The target, a ParE-like toxin domain-containing protein from Cyanobacteriota: MKSFATADFWKAYAELSPEIKEQAQKAYQLWQENSLHPSLHFKKVGKNLWSARISGGYRALALKSGDDYYWIWIGNHDEYESFLN

The starting binder, a 121-residue nanobody: QVQLVETGGGLVQPGGSLRLSCTASGYTFDNHEDNWVRQAPGKGLEWLSGISWDGSDIPYVDSVKGRFTISRDNAKNTLYLQMNSLQPDDTAVYFCARLVFPSRLSLEAYWGQGTQVTVSS

Structure prediction before any mutation:
């Protein structure tokens, strides 16, 4: 299993506060060690779309292709709900 | 269906420069993103930079910002990475990757075979 963050992800990431960036880095490390860790709430939310919890107010989205995940977006919960609709 | 070939790697002294090329062939939807990624010996993949199909805002990882420049020649279907001020820590296999988005919520990823860059005196 590989993971790779897209340019669009990094553009969204760059706009985050330093605190949220640190939380995202920790969440990604945890996901690499155990994607089933309860704090991540890593789950399918669409056909190829998966969601992970960064913090109480922030989420990240990945597209699954084969056995690999490509992180396409990160942002606050309100933006996340808008993305899914 | 998409094939990517990297060229331009080699041995270079510290402080030197190289330009990597990645030529794509085969059919591609308009909506895609081209990326450079490297893997140092015994380490995981490190994303360096990427260009979306419209060429907007080009992010770089901090470790290469100011030294590396990504560009694309659409007429030649070729992605470039200009690497300046190379240091031994830049030694790695460099891959290009094309991410194709057939729809908003789907993705197909294509990887080249990689080209070795070695920075040593």
């Amino acid at each position: 299993m590989k993971s790779f963050a897209t340019a669009d992800f990094w553009k969204a990431y760059a706009e985050l506060s330093p605190e949220i960036k640190e939380q995202a880095q920790k969440a990604y490390q945890l996901w690499q060690e155990n994607s089933l860790h309860p704090s991540l709430h890593f789950k399918k939310v669409g056909k190829n779309l998966w969601s992970a919890r960064i913090s109480g107010g922030y989420r990240a989205l990945a597209l699954k292709s084969g056995d690999d995940y490509y992180w396409i977006w990160i942002g606050n919960h309100d933006e996340y709900e808008s993305f899914l609709n | 269906q998409v094939q990517l070939v990297e060229t331009g790697g080699g041995l270079v002294q510290p402080g030197g420069s190289l330009r990597l090329s990645c030529t794509a062939s085969g059919y591609t939807f308009d909506n895609h993103e081209d990326n450079w990624v490297r893997q140092a010996p015994g380490k995981g993949l490190e994303w360096l930079s990427g260009i979306s199909w419209d060429g907007s805002d080009i992010p770089y990882v901090d470790s290469v910002k100011g030294r590396f420049t990504i560009s694309r020649d659409n007429a030649k279907n070729t992605l470039y990475l200009q690497m300046n001020s190379l240091q031994p820590d830049d030694t790695a296999v460099y891959f290009c990757a094309r991410l194709v988005f057939p729809s908003r919520l789907s993705l197909e990823a294509y990887w080249g075979q990689g080209t070795q860059v070695t920075v040593s005196s």

The site spans target strand residues, including F4, L63, S65 and Y70, and helical residues A7, W10, K11 and F83. The binder surrounds target F4 with N35, V37, W47, L99 and W111. Its CDR1 and CDR2 loops reach target A7, W10 and K11, while CDR3 covers L63, Y70 and F83. Numbering is sequential along each chain and follows no antibody scheme.

All structures and binding effects here are computed predictions, not measurements. Each mutant is made from, and compared with, the best design so far, called the parent sequence.

## Mutant 1

N35->S/S56->M makes for an essentially unchanged binder in the prediction. The shorter S35 nearly loses contact with target F4, while M56 trades a hydrogen bond to target K11 for packing against it. Neither original contact seems essential, unless the changes offset each other. The parent sequence stays.

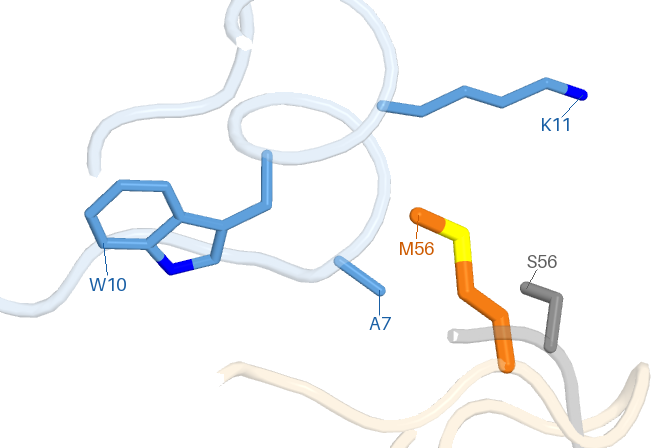
S56->M near target A7, W10 and K11, with the old binder laid onto the new pose (old side chain gray, new orange, target residues blue). The close-ups each come from a single predicted structure, whose polar contacts are dashed; a bond that most other predictions lack is treated as absent in the text.

## Mutant 2

F29->S/S106->N pushes predicted binding upward. Binder position 29 has no steady target contact in either form, and 106 only grazes target N48 and L63 before and after, so the contacts do not explain the gain. Both substitutions are carried forward.

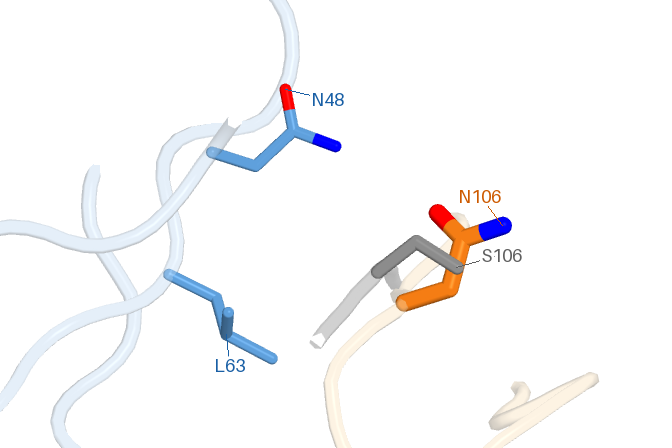
S106->N beside target N48 and L63.

## Mutant 3

With L105->F/N106->D, modelled binding holds steady. The leucine rests on target F83, and the larger phenylalanine also reaches L49 and L63. D106 hydrogen-bonds to target N48, and binder R104 and L107 gain hydrogen bonds too. The added contacts bring no evident advantage, and neither substitution is kept.

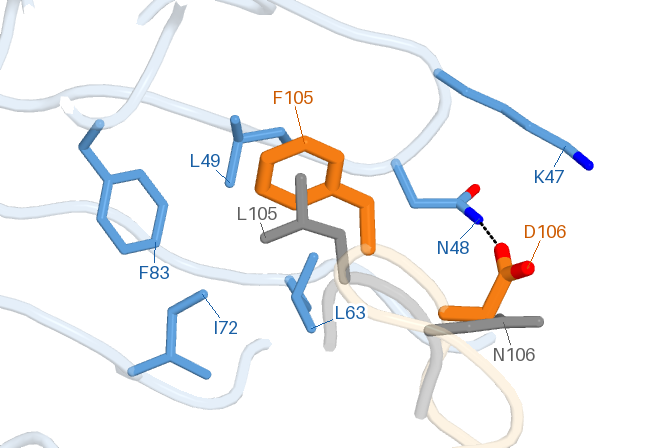
L105->F/N106->D among target N48, L49, L63 and F83.

## Mutant 4

The computed effect of I58->F/F101->L on binding is unfavorable. I58 has no stable contact in the parent sequence, whereas F58 lies against target T6, A7 and W10. Position 101 skims target T6 either way. The contacts offer no clear cause for the decline, and the pair is dropped.

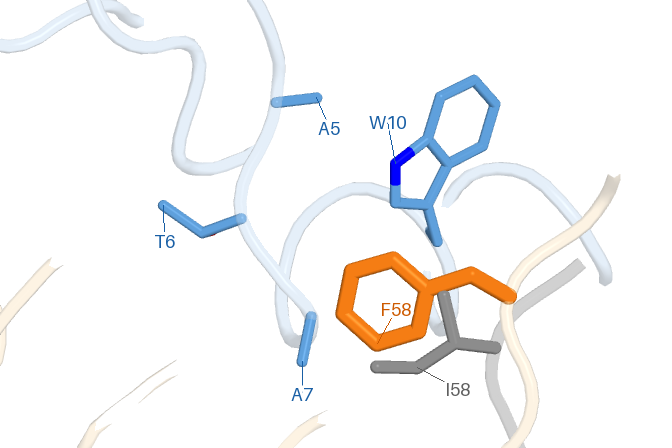
I58->F with target T6, A7 and W10.

## Mutant 5

The F101->N/L107->I mutant is predicted to bind far less tightly than the parent sequence. It cannot be placed reliably, so only the old contacts are known: L107 sits on target L63 and Y70, and F101 brushes T6. Isoleucine branches closer to the backbone and may fit poorly, though losing the ring at 101 could also matter.

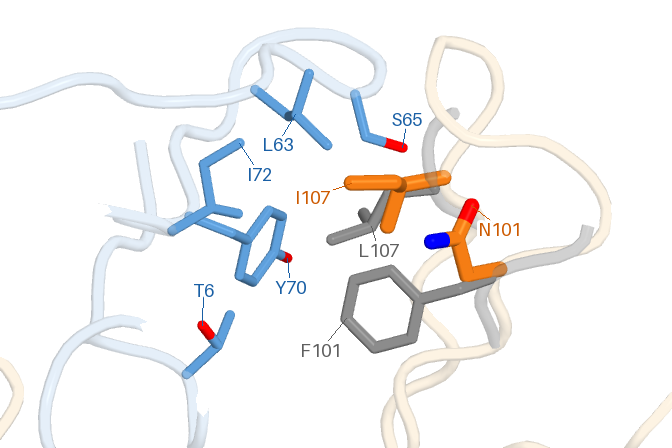
F101->N/L107->I laid onto the earlier pose, with target T6, L63, S65 and Y70.

## Mutant 6

P59->Y/L99->N makes for a much worse predicted binder, with no dependable pose. In the parent sequence, P59 meets target W10, and L99 lies against target F4 and Y70. A polar amide probably suits those two rings poorly, while tyrosine at 59 adds bulk and removes proline's backbone restraint.

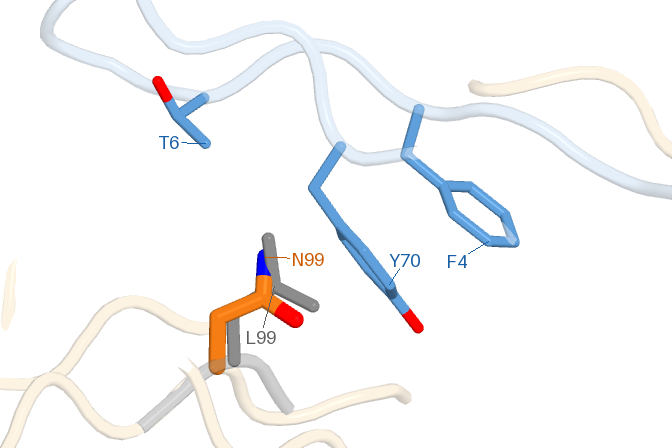
L99->N with target F4, T6 and Y70.

## Mutant 7

L99->I/R104->L pushes computed binding sharply downward and leaves the binding geometry uncertain. Isoleucine preserves hydrophobicity, so the contact with target F4 and Y70 may depend on leucine's shape. Binder R104 only lightly touches target L63 and F83, but its lost charge is another possible cause.

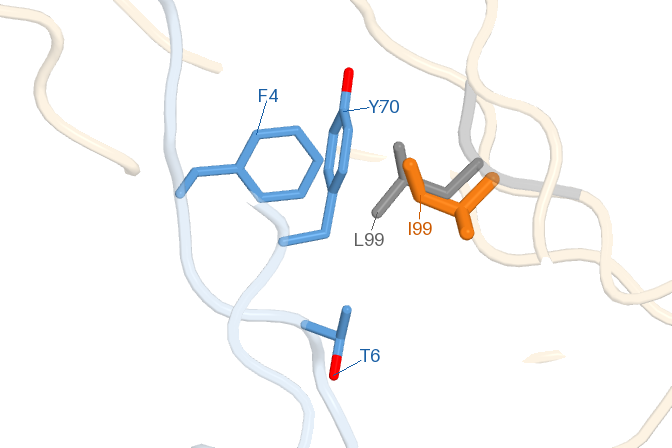
L99->I beside target F4, T6 and Y70.

## Mutant 8

With S52->G/L107->H, predicted binding deteriorates greatly. H107 keeps target L63 but exchanges Y70 for I72 and a backbone hydrogen bond to N48. The pose shifts: position 52 grazes target D8 and K11 instead of A7, binder N35 and A97 leave target F4, and binder E33 approaches the like-charged target D8. Lost packing on the target's rings plausibly outweighs the new contacts.

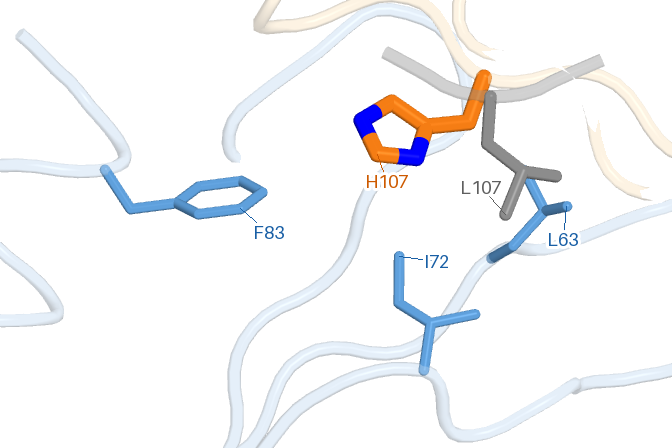
L107->H with target L63, I72 and F83, the old binder laid onto the new pose.

## Mutant 9

The modelled effect of D57->T/E108->K on binding is favorable. Position 57 has no lasting contact in either form, and 108 remains at the fringe of target S65. Binder I58 takes over from P59 against target W10. That adjustment or the more positive net charge may help, but direct contacts leave the cause open. Both substitutions join the parent sequence.

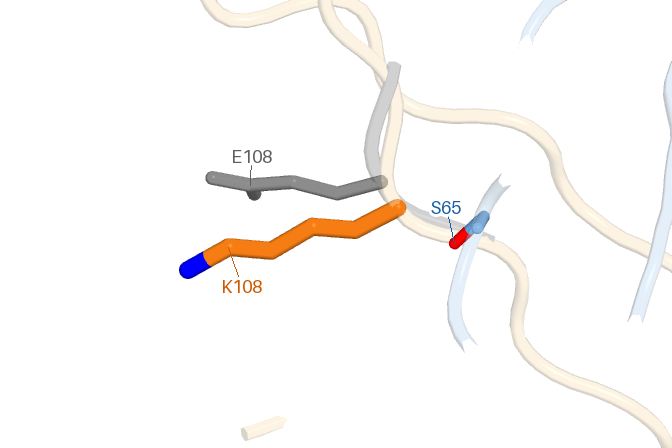
E108->K near target S65.

## Mutant 10

The L105->F/L107->Y mutant is expected to bind much less tightly than the parent sequence. Y107 retains target L63 and Y70 and adds T6, but position 105 gives up L63 and F83. The binder moves, pulling V37 off target F4 and L45 off target K2. Since mutant 3 tolerates F105, the likelier problem is tyrosine's bulk, alone or combined with the other ring.

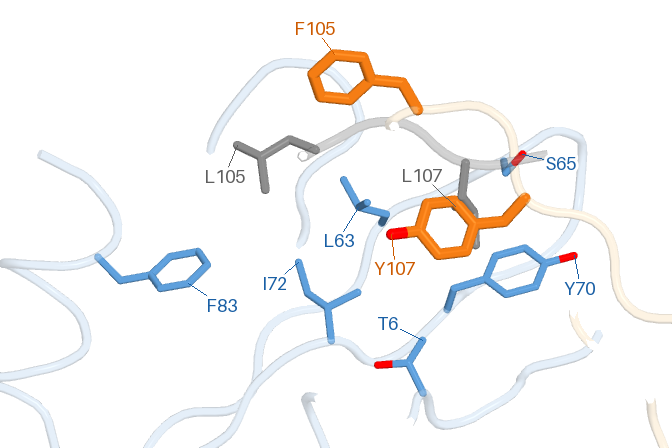
L105->F/L107->Y among target T6, L63, S65, Y70 and F83.

## Mutant 11

N35->I/A109->M makes for a far worse binder in the model, and no trustworthy complex emerges. The original N35 contacts target F4, and A109 contacts target Y70. A branched isoleucine or a long methionine could crowd these rings, although the two effects cannot be separated.

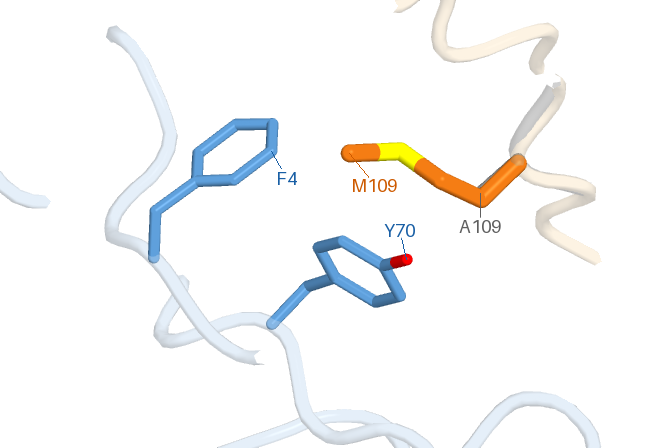
A109->M laid onto the earlier pose, with target F4 and Y70.

## Mutant 12

I58->T/R104->G sends predicted binding steeply downward, with no reliable placement. In the parent sequence, I58 now covers target A7 and W10, a nonpolar patch that the smaller, polar threonine may serve poorly. R104 has only marginal contacts, but glycine there could loosen CDR3.

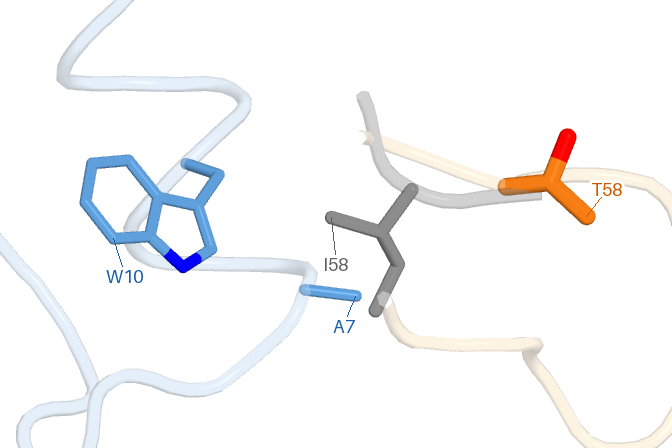
I58->T beside target A7 and W10.

## Mutant 13

With A97->F/F101->W, computed binding deteriorates. F97 contacts target F4 as alanine does, W101 settles more fully on target T6, and binder D54 gains a salt bridge to target K11. However, binder N35 and L99 both lose target F4, suggesting that the added bulk displaces useful neighbors.

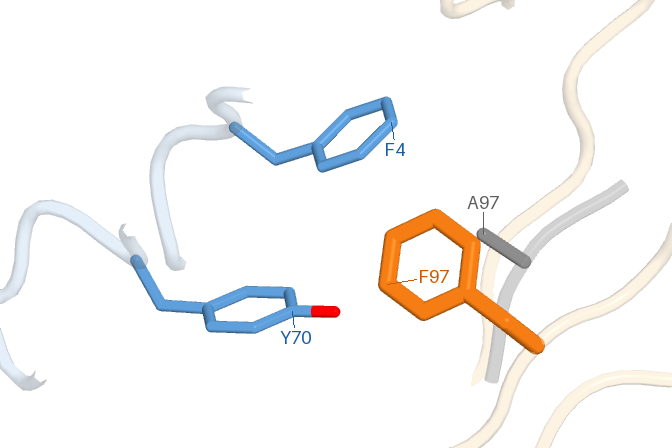
A97->F with target F4 and Y70.

## Mutant 14

The predicted effect of E33->Q/N35->W is strongly unfavorable, and the pose is unresolved. Binder E33 ordinarily lies along target T6 and A7, hydrogen-bonding to the A7 backbone. Neutral glutamine may be a weaker partner for that bond, and tryptophan may not fit where N35 meets target F4.

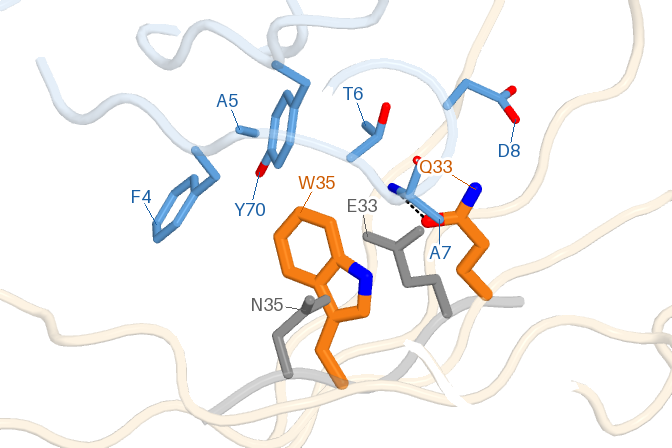
E33->Q/N35->W with target F4, T6, A7 and Y70.

## Mutant 15

The S52->F/L99->D mutant is modelled as binding far less tightly than the parent sequence, with no convincing pose. Burying a carboxylate where L99 meets target F4 and Y70 would probably be costly. Phenylalanine also needs much more room than S52, which just reaches target A7.

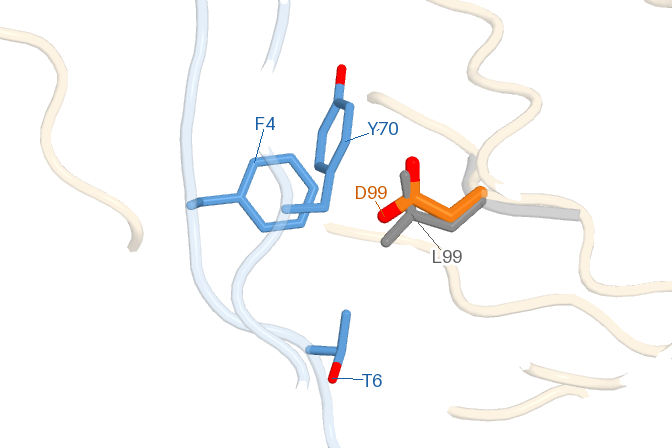
L99->D laid onto the earlier pose, with target F4, T6 and Y70.

## Mutant 16

E33->Y/L107->V makes for a much poorer predicted binder whose orientation is uncertain. Tyrosine removes the carboxylate beside the target A7 backbone, and valine may be too short to span target L63 and Y70. Either could account for the loss, and mutant 9 remains the parent sequence.

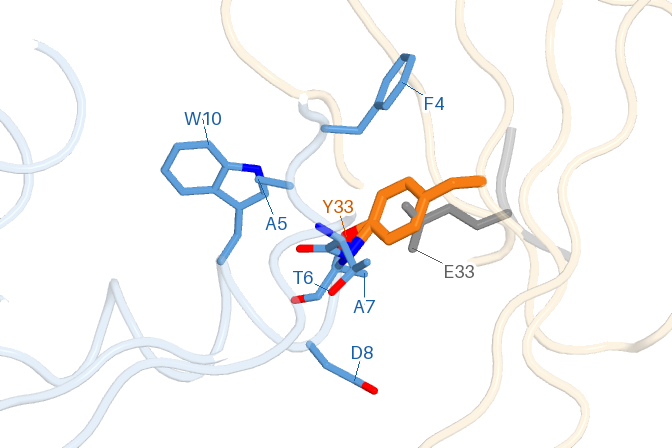
E33->Y near target T6, A7, D8 and W10.

## Mutant 17

P102->L/A109->D pushes predicted binding strongly upward. Where alanine simply rests on target Y70, D109 keeps that packing and hydrogen-bonds to target S65 and Y70. These bonds plausibly outweigh repulsion from target D68, which it also touches, and the loss of binder E33's contact with target T6. Position 102 makes no steady contact in either form, but replacing proline could contribute by reshaping CDR3. Both substitutions are kept.

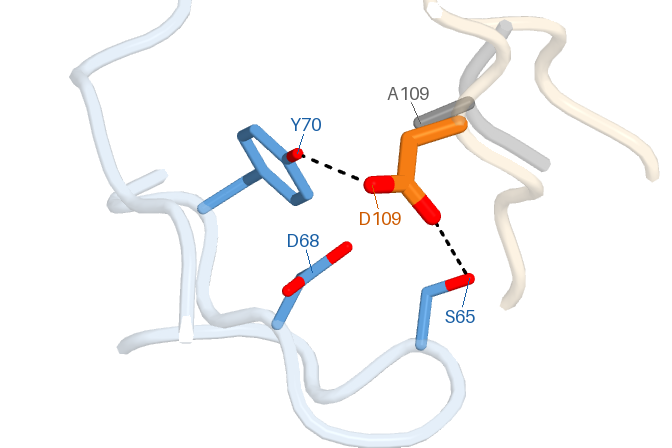
A109->D with target S65, D68 and Y70.

## What the target favors

Mutant 17 is the best design overall, with far better predicted binding than the start. It carries F29->S/D57->T/P102->L/S106->N/E108->K/A109->D.

Its sequence: QVQLVETGGGLVQPGGSLRLSCTASGYTSDNHEDNWVRQAPGKGLEWLSGISWDGSTIPYVDSVKGRFTISRDNAKNTLYLQMNSLQPDDTAVYFCARLVFLSRLNLKDYWGQGTQVTVSS

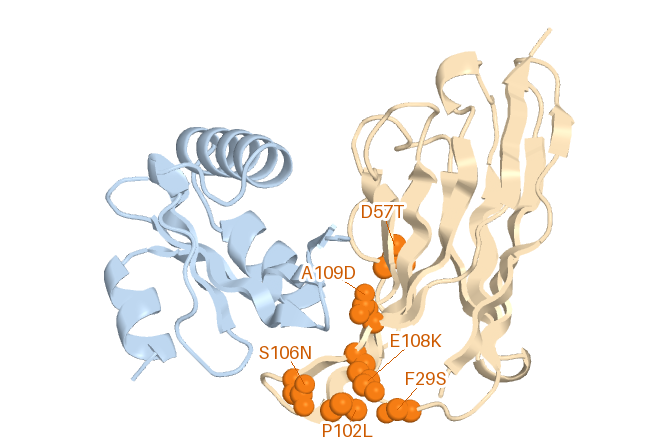
The final complex, with the target pale blue, the binder pale orange and side chains that differ from the start as orange spheres.

The predictions favor a closely fitted, largely hydrophobic core. Binder V37, W47, A97, L99 and W111 surround target F4, I58 covers target A7 and W10, and L105 and L107 between them cover target L63, Y70 and F83. Leucine appears preferred at 99 and 107, where every replacement, even isoleucine, accompanies a large predicted loss.

Around that core, the predictions favor carboxylates with hydrogen-bond partners: binder E33 at the target A7 backbone, and D109 at target S65 and Y70. A small polar residue seems to suit binder position 35.

The predictions argue against bulk at binder 35 and 97, polarity at 99, rings at 107 and methionine at 109. Binder S52, F101 and R104 also deserve caution, since every mutant altering them fares worse despite their slight contacts. Because all substitutions come in pairs, each preference remains an inference. Overall, the favored designs preserve the packing on target F4 and Y70, and extra contacts alone do not ensure better predicted binding.